The target was a DUF4325 domain-containing protein from Betaproteobacteria.

Target sequence: MTTVMLAERAVGGRLLGSRPSAHAIRDLIEATLQAGDQVVLDFAGTDVTQSFIDELVGVLVLERGEDVLQSLVFRNCSPDTQTILHFVVSDRLDQLSQSRPVH

Starting antibody Fv, with the heavy (H:) and light (L:) chains each numbered sequentially: VH: EVQLQQSGAELVKPGASVKLSCTASGFTFTDSKMHWVKQRPEQGLEWIGRIDLGDGNIKYDPKFQGKATITADTSSNTAYLQLSSLTSEDTAVYYCARIDYYFYWGQGTTLTVSS VL: DIVLTQSQKFMSTSVGDRVSVTCKASQNIYFLLAWYQQKPGQSPKALIYSTNVRASGVPDRFTGSGSGTDFTLTISNVQSEDLAEYFCQQEFSRPYTFGGGTKLEIK

A model of the two together, with the target as the first chain:
Amino acid sequence: MTTVMLAERAVGGRLLGSRPSAHAIRDLIEATLQAGDQVVLDFAGTDVTQSFIDELVGVLVLERGEDVLQSLVFRNCSPDTQTILHFVVSDRLDQLSQSRPVH
Amino acid sequence: EVQLQQSGAELVKPGASVKLSCTASGFTFTDSKMHWVKQRPEQGLEWIGRIDLGDGNIKYDPKFQGKATITADTSSNTAYLQLSSLTSEDTAVYYCARIDYYFYWGQGTTLTVSS
Amino acid sequence: DIVLTQSQKFMSTSVGDRVSVTCKASQNIYFLLAWYQQKPGQSPKALIYSTNVRASGVPDRFTGSGSGTDFTLTISNVQSEDLAEYFCQQEFSRPYTFGGGTKLEIK
Repeated sequence: MTTVMLAERAVGGRLLGSRPSAHAIRDLIEATLQAGDQVVLDFAGTDVTQSFIDELVGVLVLERGEDVLQSLVFRNCSPDTQTILHFVVSDRLDQLSQSRPVH
Repeated sequence: EVQLQQSGAELVKPGASVKLSCTASGFTFTDSKMHWVKQRPEQGLEWIGRIDLGDGNIKYDPKFQGKATITADTSSNTAYLQLSSLTSEDTAVYYCARIDYYFYWGQGTTLTVSS
Repeated sequence: DIVLTQSQKFMSTSVGDRVSVTCKASQNIYFLLAWYQQKPGQSPKALIYSTNVRASGVPDRFTGSGSGTDFTLTISNVQSEDLAEYFCQQEFSRPYTFGGGTKLEIK
């Protein structure tokens, strides 16, 4: 089980708002999942945007399907962060059931 | 402030059609989905379907396929629910709802189907 | 379709009590469960989403818990204005189904 402390990746403060920074973290997540480990995403001390969460988690749901949620642990989410996670995950699950996965 | 304003109560005869409306204000209409829900006292809440307001994609519960038609007009921030071939089973309160950032429901429209 | 079961249709309590409303899903829905309150003559109002996140303006006495298939809405220090019907909804898979509801009555 590998823990990613997201506050350590926030540039210039506590905001995680860019798709490029999310993509870099997602590459780490992908490598950890390939090794067969679970990933803990720790949001303590951060503020996130919908685009960041979509690139980080939404893309994982689209690419790996719903079962990826068994391998992810979301820790220390603010109410705003959990709200964004809810809608990104549910929206991408809705998209999967419509058609083939897309990126 | 977020608001979902629904059209007024309807009394209609069996076999007719009706079109209910839901007008949104106080948020960016095209970034969300609009859901429709039917409520009857003894049968509870039933999800009818939703329209993605960004791309117009529509999904229905199979039970309402052919009964319900969901549309939207983004220029007026209005979603519509049309019900066809009405029967007494269609007598209910109908809600439009958002279940994204704001989790907001309209006030409901009472439809009575009576001969 | 995912069935949400609220095993108690009616619950009776007194002001100041603690009550728990349960919701059981027919399959894993992860954290994608919401709780709604509907007072007589009103539209539903969101209380809890994502299992345990309070909606804006909802008092701290409302808490949500659970995961997977078993979920609970807990109302601590029940107030007279909590007289309502409470229902759960899942947002994991279409159709986005609702529980049958639990009517809370105050003695």

All structures and outcomes here were computational predictions, not measurements.

The first mutant put tyrosine in place of L:Arg94, a CDR-L3 residue that formed a salt bridge with target Asp94 and hydrogen-bonded to its backbone and to Ser97. Predicted engagement was greatly reduced, so the starting design remained the reference. No reliable pose emerged, suggesting that the charge pair mattered in this setting.

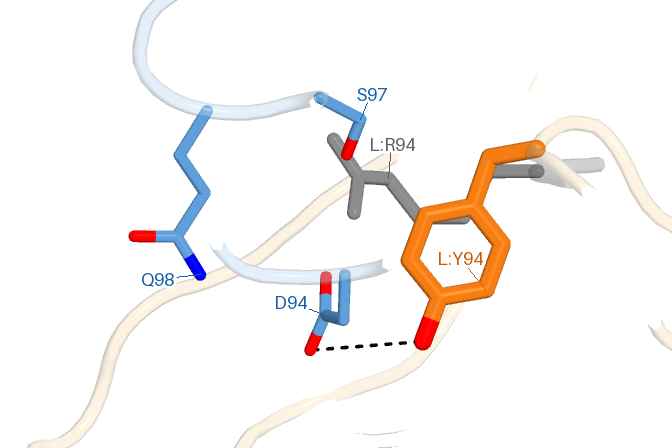
Tyrosine (orange) in place of L:Arg94 (gray), with target Asp94, Ser97 and Gln98 (blue). Only one of the repeated predictions is pictured each time, with dashes for its possible hydrogen bonds; the discussion ignores those that don't recur across predictions.

The second mutant combined that change with histidine in place of L:Tyr96, methionine in place of H:Tyr101 and phenylalanine in place of L:Ser50. L:Tyr96 had hydrogen-bonded to target Asp94, H:Tyr101 had rested on Thr83 and Phe87, and L:Ser50 on His86. Set against the reference, this was a weaker predicted binder. L:Tyr94 hydrogen-bonded to Asp94 and L:Phe50 reached Leu85, His86 and Val89, but L:His96 made no stable contact and H:Met101 kept only Phe87. The new packing apparently fell short of the losses.

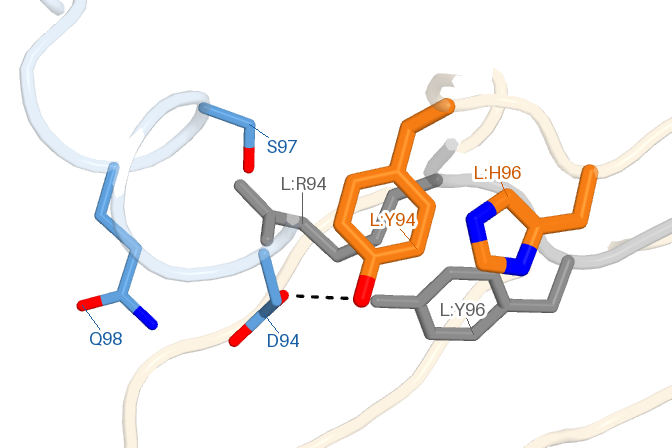
Tyrosine in place of L:Arg94 and histidine in place of L:Tyr96, with target Asp94, Ser97 and Gln98.

Next came threonine in place of L:Arg94, leucine in place of both H:Arg50 and H:Tyr101, and asparagine in place of H:Lys59. Both arginines had paired with target Asp94, while the lysine lay against Gln98. Predicted affinity stood far below the reference, without a dependable pose. Stripping both positive partners from one carboxylate was a plausible cause.

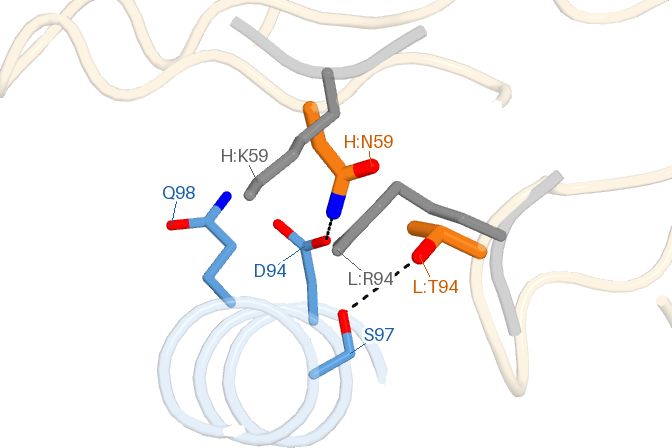
Threonine in place of L:Arg94 and asparagine in place of H:Lys59, with target Asp94, Ser97 and Gln98.

Another mutant had lysine in place of H:Arg50, glutamate in place of H:Asp100, asparagine in place of H:Tyr101 and arginine in place of L:Glu91. H:Asp100 had grazed target Phe87, and L:Glu91 had hydrogen-bonded to His86. Modelled binding was severely impaired, and the pose uncertain. The charge reversal beside His86 and the lost ring over Phe87 were both suspects.

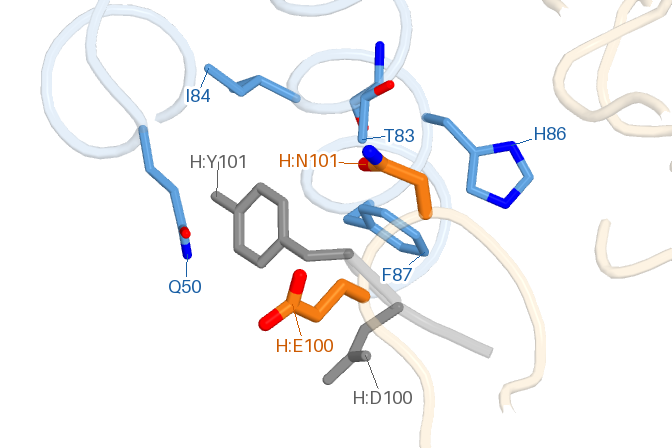
Asparagine in place of H:Tyr101 and glutamate in place of H:Asp100, overlaid on the reference pose with target Gln50, Thr83, Ile84, His86 and Phe87.

Aspartate in place of L:Glu91, the partner of target His86, was then paired with histidine in place of H:Tyr102, which had no stable contact. Predicted engagement strengthened, and this became the reference. L:Asp91 kept the hydrogen bond, packed against His86 and bonded through its backbone to Ser90, while H:His102 stayed clear of the target. The shorter acid may have fitted more snugly, though neither change was tested alone.

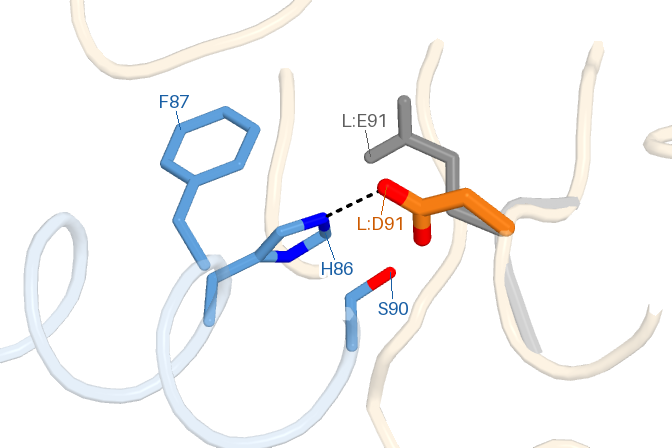
Aspartate in place of L:Glu91, with target His86, Phe87 and Ser90.

The following mutant carried phenylalanine in place of L:Tyr30, aspartate in place of L:Ser50, tyrosine in place of L:Phe92 and asparagine in place of L:Tyr96. In that order, the old residues had touched target Leu69 and Gln70, Gln82 and His86, Glu66 and Leu93, and, faintly, Asp94. It was predicted to bind much worse and found no convincing pose. Burying a charge where the serine had made close hydrogen bonds may have contributed.

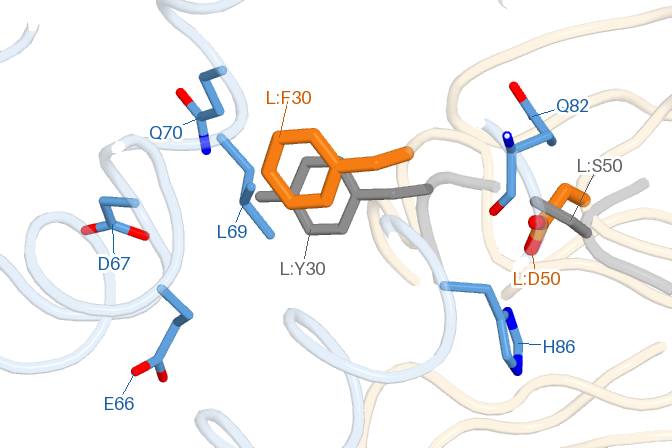
Aspartate in place of L:Ser50 and phenylalanine in place of L:Tyr30, with target Glu66, Asp67, Leu69, Gln70, Gln82 and His86.

Phenylalanine in place of L:Tyr30 was then tried alone, at a CDR-L1 position that packed against target Leu69 and Gln70 and hydrogen-bonded to the latter. Predicted engagement improved, making this the reference. The ring kept both packing contacts without the hydrogen bond, and L:Asp91 gained a bond to Ser90. The site seemed to value the nonpolar ring over the hydroxyl.

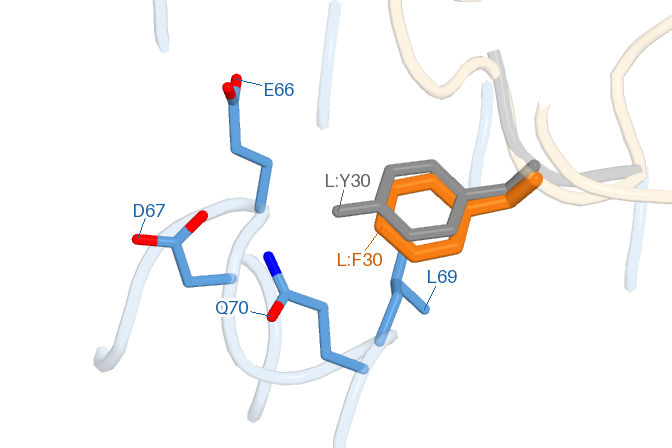
Phenylalanine in place of L:Tyr30, with target Glu66, Asp67, Leu69 and Gln70.

Tyrosine in place of L:Arg94 returned, now with aspartate in place of H:Asn57, glutamate in place of H:Asp100 and valine in place of L:Ile29. The arginine still paired with target Asp94, and the asparagine bonded to Gln98. H:Asp100 skimmed His86, Phe87 and Ser90, and L:Ile29 made no lasting contact. This mutant was a stronger predicted binder than the reference and replaced it. L:Tyr94 packed against Asp94 and hydrogen-bonded to it, H:Glu100 reached Ser90, and H:Asp57 lay on Gln98, although close to the like charge of Asp94. The tyrosine's effect apparently depended on its surroundings, but the contacts did not reveal which change helped.

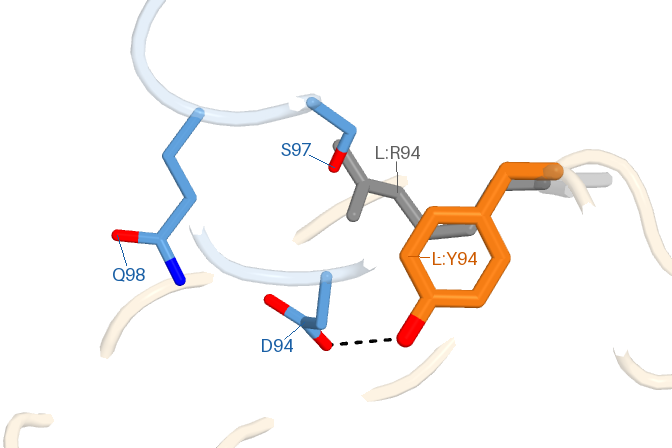
Tyrosine in place of L:Arg94, with target Asp94, Ser97 and Gln98.

Then came valine in place of both H:Phe103 and L:Phe30, tyrosine in place of L:Phe31 and phenylalanine in place of L:Leu32. H:Phe103 had brushed target His86, while the three CDR-L1 residues covered Leu69, Gln70, Phe74, Leu85, His86, Val89 and Ser90. Computed affinity fell far below the reference, with no trustworthy pose. Reshaping three neighbors probably spoiled their fit to this largely hydrophobic patch.

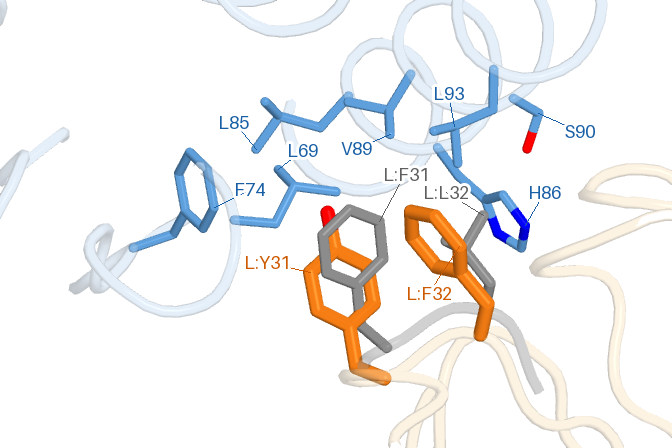
Tyrosine in place of L:Phe31 and phenylalanine in place of L:Leu32, with target Leu69, Phe74, Leu85, His86, Val89, Ser90 and Leu93.

A heavy-chain mutant had threonine in place of both H:Leu53 and H:Ile58, serine in place of H:Asp57 and phenylalanine in place of H:Ile99. Only the aspartate had consistently touched the target, at Gln98. Modelled binding improved, and all four changes entered the reference. H:Ser57 grazed Gln98 and H:Phe99 grazed His86, while the threonines made no stable contact. Elsewhere, H:Glu100 shifted onto Phe87, H:Tyr101 bonded to Gln50 and L:Leu32 reached Leu93. Those adjustments, or reduced repulsion near Asp94, may have helped.

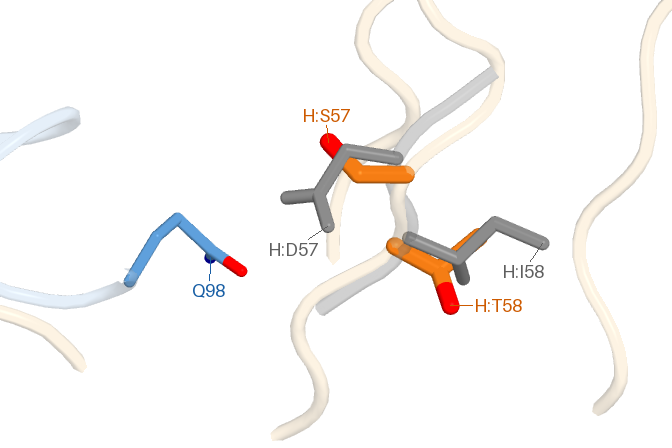
Serine in place of H:Asp57 and threonine in place of H:Ile58, with target Gln98.

The next mutant had leucine in place of H:Arg50, asparagine in place of H:Tyr101, tyrosine in place of H:Phe103 and phenylalanine in place of L:Tyr94. H:Arg50 and L:Tyr94 had held target Asp94, H:Tyr101 had met Gln50, Thr83 and Phe87, and H:Phe103 had lain against His86. Predicted engagement faded sharply, leaving no credible pose. Removing two polar partners of Asp94 along with the ring over Phe87 was probably too costly.

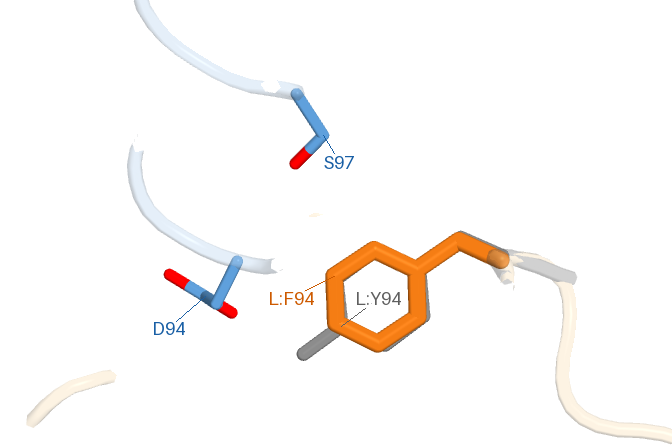
Phenylalanine in place of L:Tyr94, overlaid on the reference pose with target Asp94 and Ser97.

Leucine in place of L:Tyr94, bonded to target Asp94, came with proline in place of H:Thr53, aspartate in place of H:Ser57 and aspartate in place of H:Glu100. The threonine had no stable contact, the serine skimmed Gln98 and the glutamate touched Phe87. This mutant was expected to bind worse. H:Asp57 bonded to Gln98 and H:Asp100 retained Phe87, but L:Leu94 only brushed Asp94 and Ser97. Its inability to hydrogen-bond to the carboxylate was a likely factor.

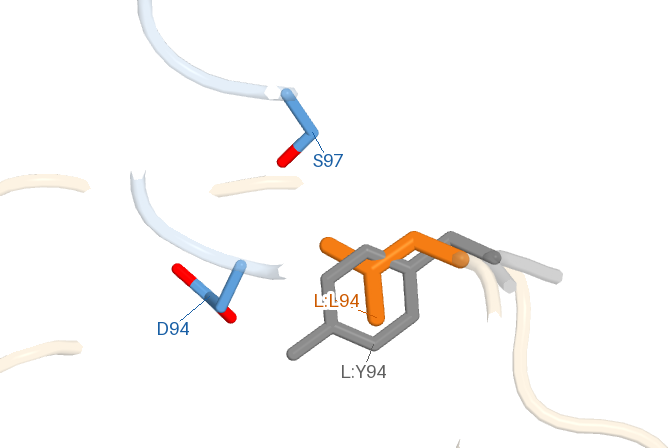
Leucine in place of L:Tyr94, with target Asp94 and Ser97.

A single change put glutamate in place of H:Lys33, the CDR-H1 residue that formed a salt bridge with target Asp91 and leaned on Asp94. Predicted engagement was much reduced. The antibody adopted a different pose, with H:Glu33 pairing with Arg19 and bonding to Ser51. The two aspartates at the original site presumably repelled the new acid.

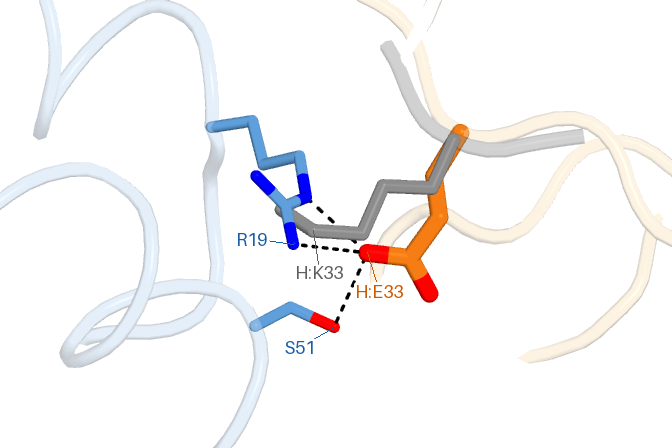
Glutamate in place of H:Lys33, with the reference antibody overlaid on the mutant's pose beside target Arg19 and Ser51.

Another combination had asparagine in place of both H:Ser57 and L:Asp91, threonine in place of H:Tyr101 and glycine in place of L:Phe92. The serine had grazed target Gln98 and the aspartate had bonded to His86. The tyrosine had covered Gln50, Thr83 and Phe87, and the phenylalanine Glu66 and Leu93. Against the reference, it was a far weaker predicted binder with an unresolved pose, plausibly because two packing rings were gone.

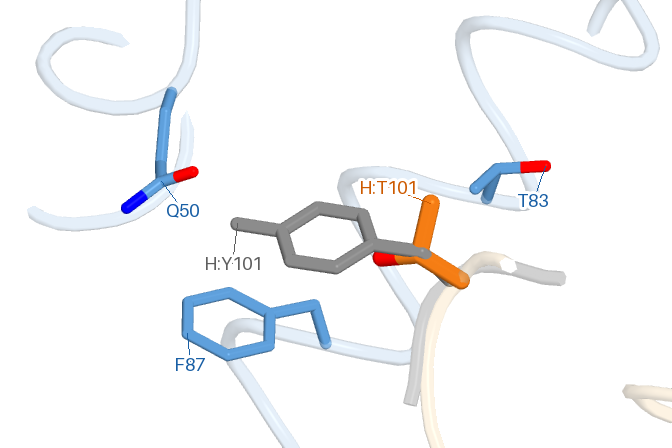
Threonine in place of H:Tyr101, overlaid on the reference pose with target Gln50, Thr83 and Phe87.

Next were tyrosine in place of H:Phe99, asparagine in place of H:Phe103, valine in place of L:Tyr49 and phenylalanine in place of L:Tyr94. Both heavy-chain rings had touched target His86, H:Phe99 only lightly. The framework residue L:Tyr49 had bonded to Thr83, and L:Tyr94 to Asp94. Predicted affinity stood far below the reference. Both new heavy-chain residues lost contact, L:Val49 merely brushed His86, and L:Phe94 packed against Asp94 and Ser97 without a hydrogen bond. The missing hydroxyls and the lost ring packing probably added up.

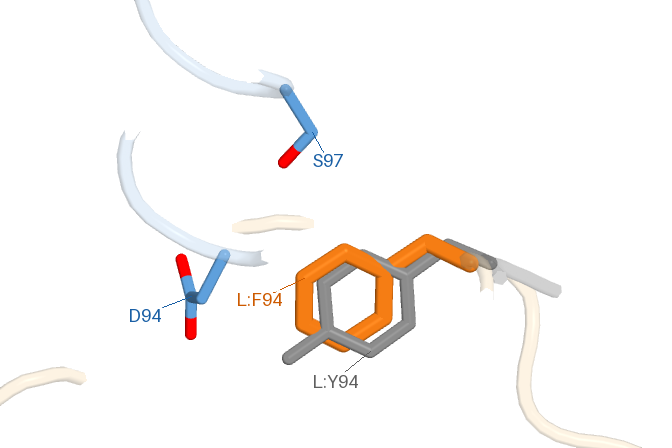
Phenylalanine in place of L:Tyr94, with target Asp94 and Ser97.

Methionine in place of H:Phe103, which rested on target His86, was paired with serine in place of L:Tyr94, the partner of Asp94. Modelled binding was impaired. H:Met103 made no stable contact and L:Ser94 only grazed Ser97. H:Lys33 gained a salt bridge to Asp94, but that apparently did not compensate for the two rings.

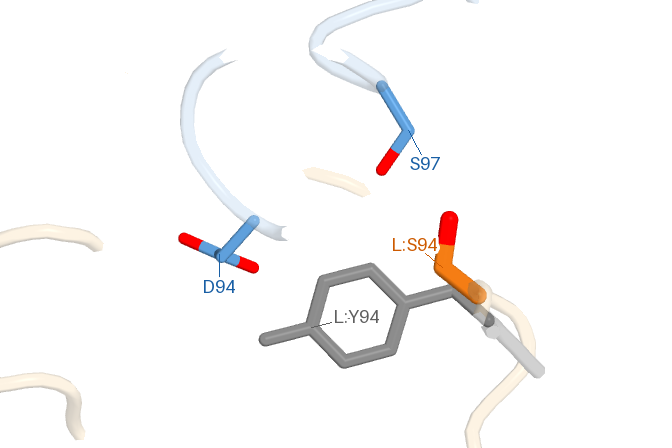
Serine in place of L:Tyr94, with target Asp94 and Ser97.

The best design was therefore the reference that acquired H:Thr53, H:Ser57, H:Thr58 and H:Phe99, on top of H:Glu100, H:His102, L:Val29, L:Phe30, L:Asp91 and L:Tyr94. It had a confidently modelled interface and was predicted to bind far better than the starting antibody.

Final sequence: VH: EVQLQQSGAELVKPGASVKLSCTASGFTFTDSKMHWVKQRPEQGLEWIGRIDTGDGSTKYDPKFQGKATITADTSSNTAYLQLSSLTSEDTAVYYCARFEYHFYWGQGTTLTVSS VL: DIVLTQSQKFMSTSVGDRVSVTCKASQNVFFLLAWYQQKPGQSPKALIYSTNVRASGVPDRFTGSGSGTDFTLTISNVQSEDLAEYFCQQDFSYPYTFGGGTKLEIK

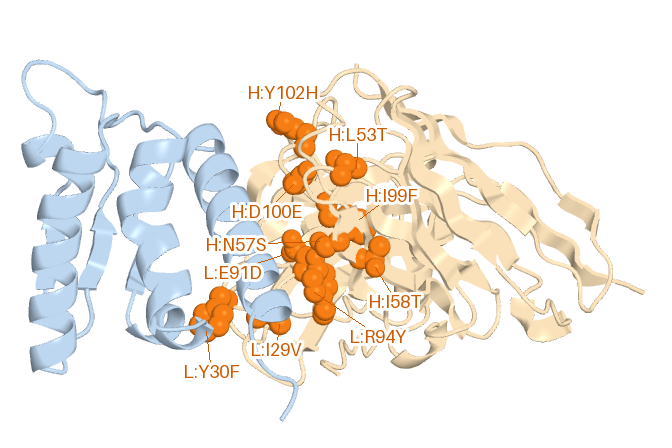
The final complex, with the target pale blue, the antibody pale orange and side chains that differ from the start as orange spheres.

For this target, the predictions favored positive charge facing Asp91 and Asp94, supplied by H:Lys33 and H:Arg50, with the lysine best supported by a single change. Beside them, L:Tyr94 offered Asp94 both packing and a hydrogen bond, though it worked only in a suitable background. Target His86 was best served by a short acid, L:Asp91, together with H:Phe103, L:Leu32 and the small L:Ser50. The patch around Leu69, Phe74, Val89 and Leu93 suited nonpolar rings at L:Phe30, L:Phe31 and L:Phe92, while Thr83 and Phe87 suited the tyrosines L:Tyr49 and H:Tyr101.

The predictions disfavored an acid in place of H:Lys33, removing polar partners from Asp94 without compensation, and trading contacting rings for smaller side chains. Much of that evidence came from combined changes, so it supported the overall pattern more firmly than any one position.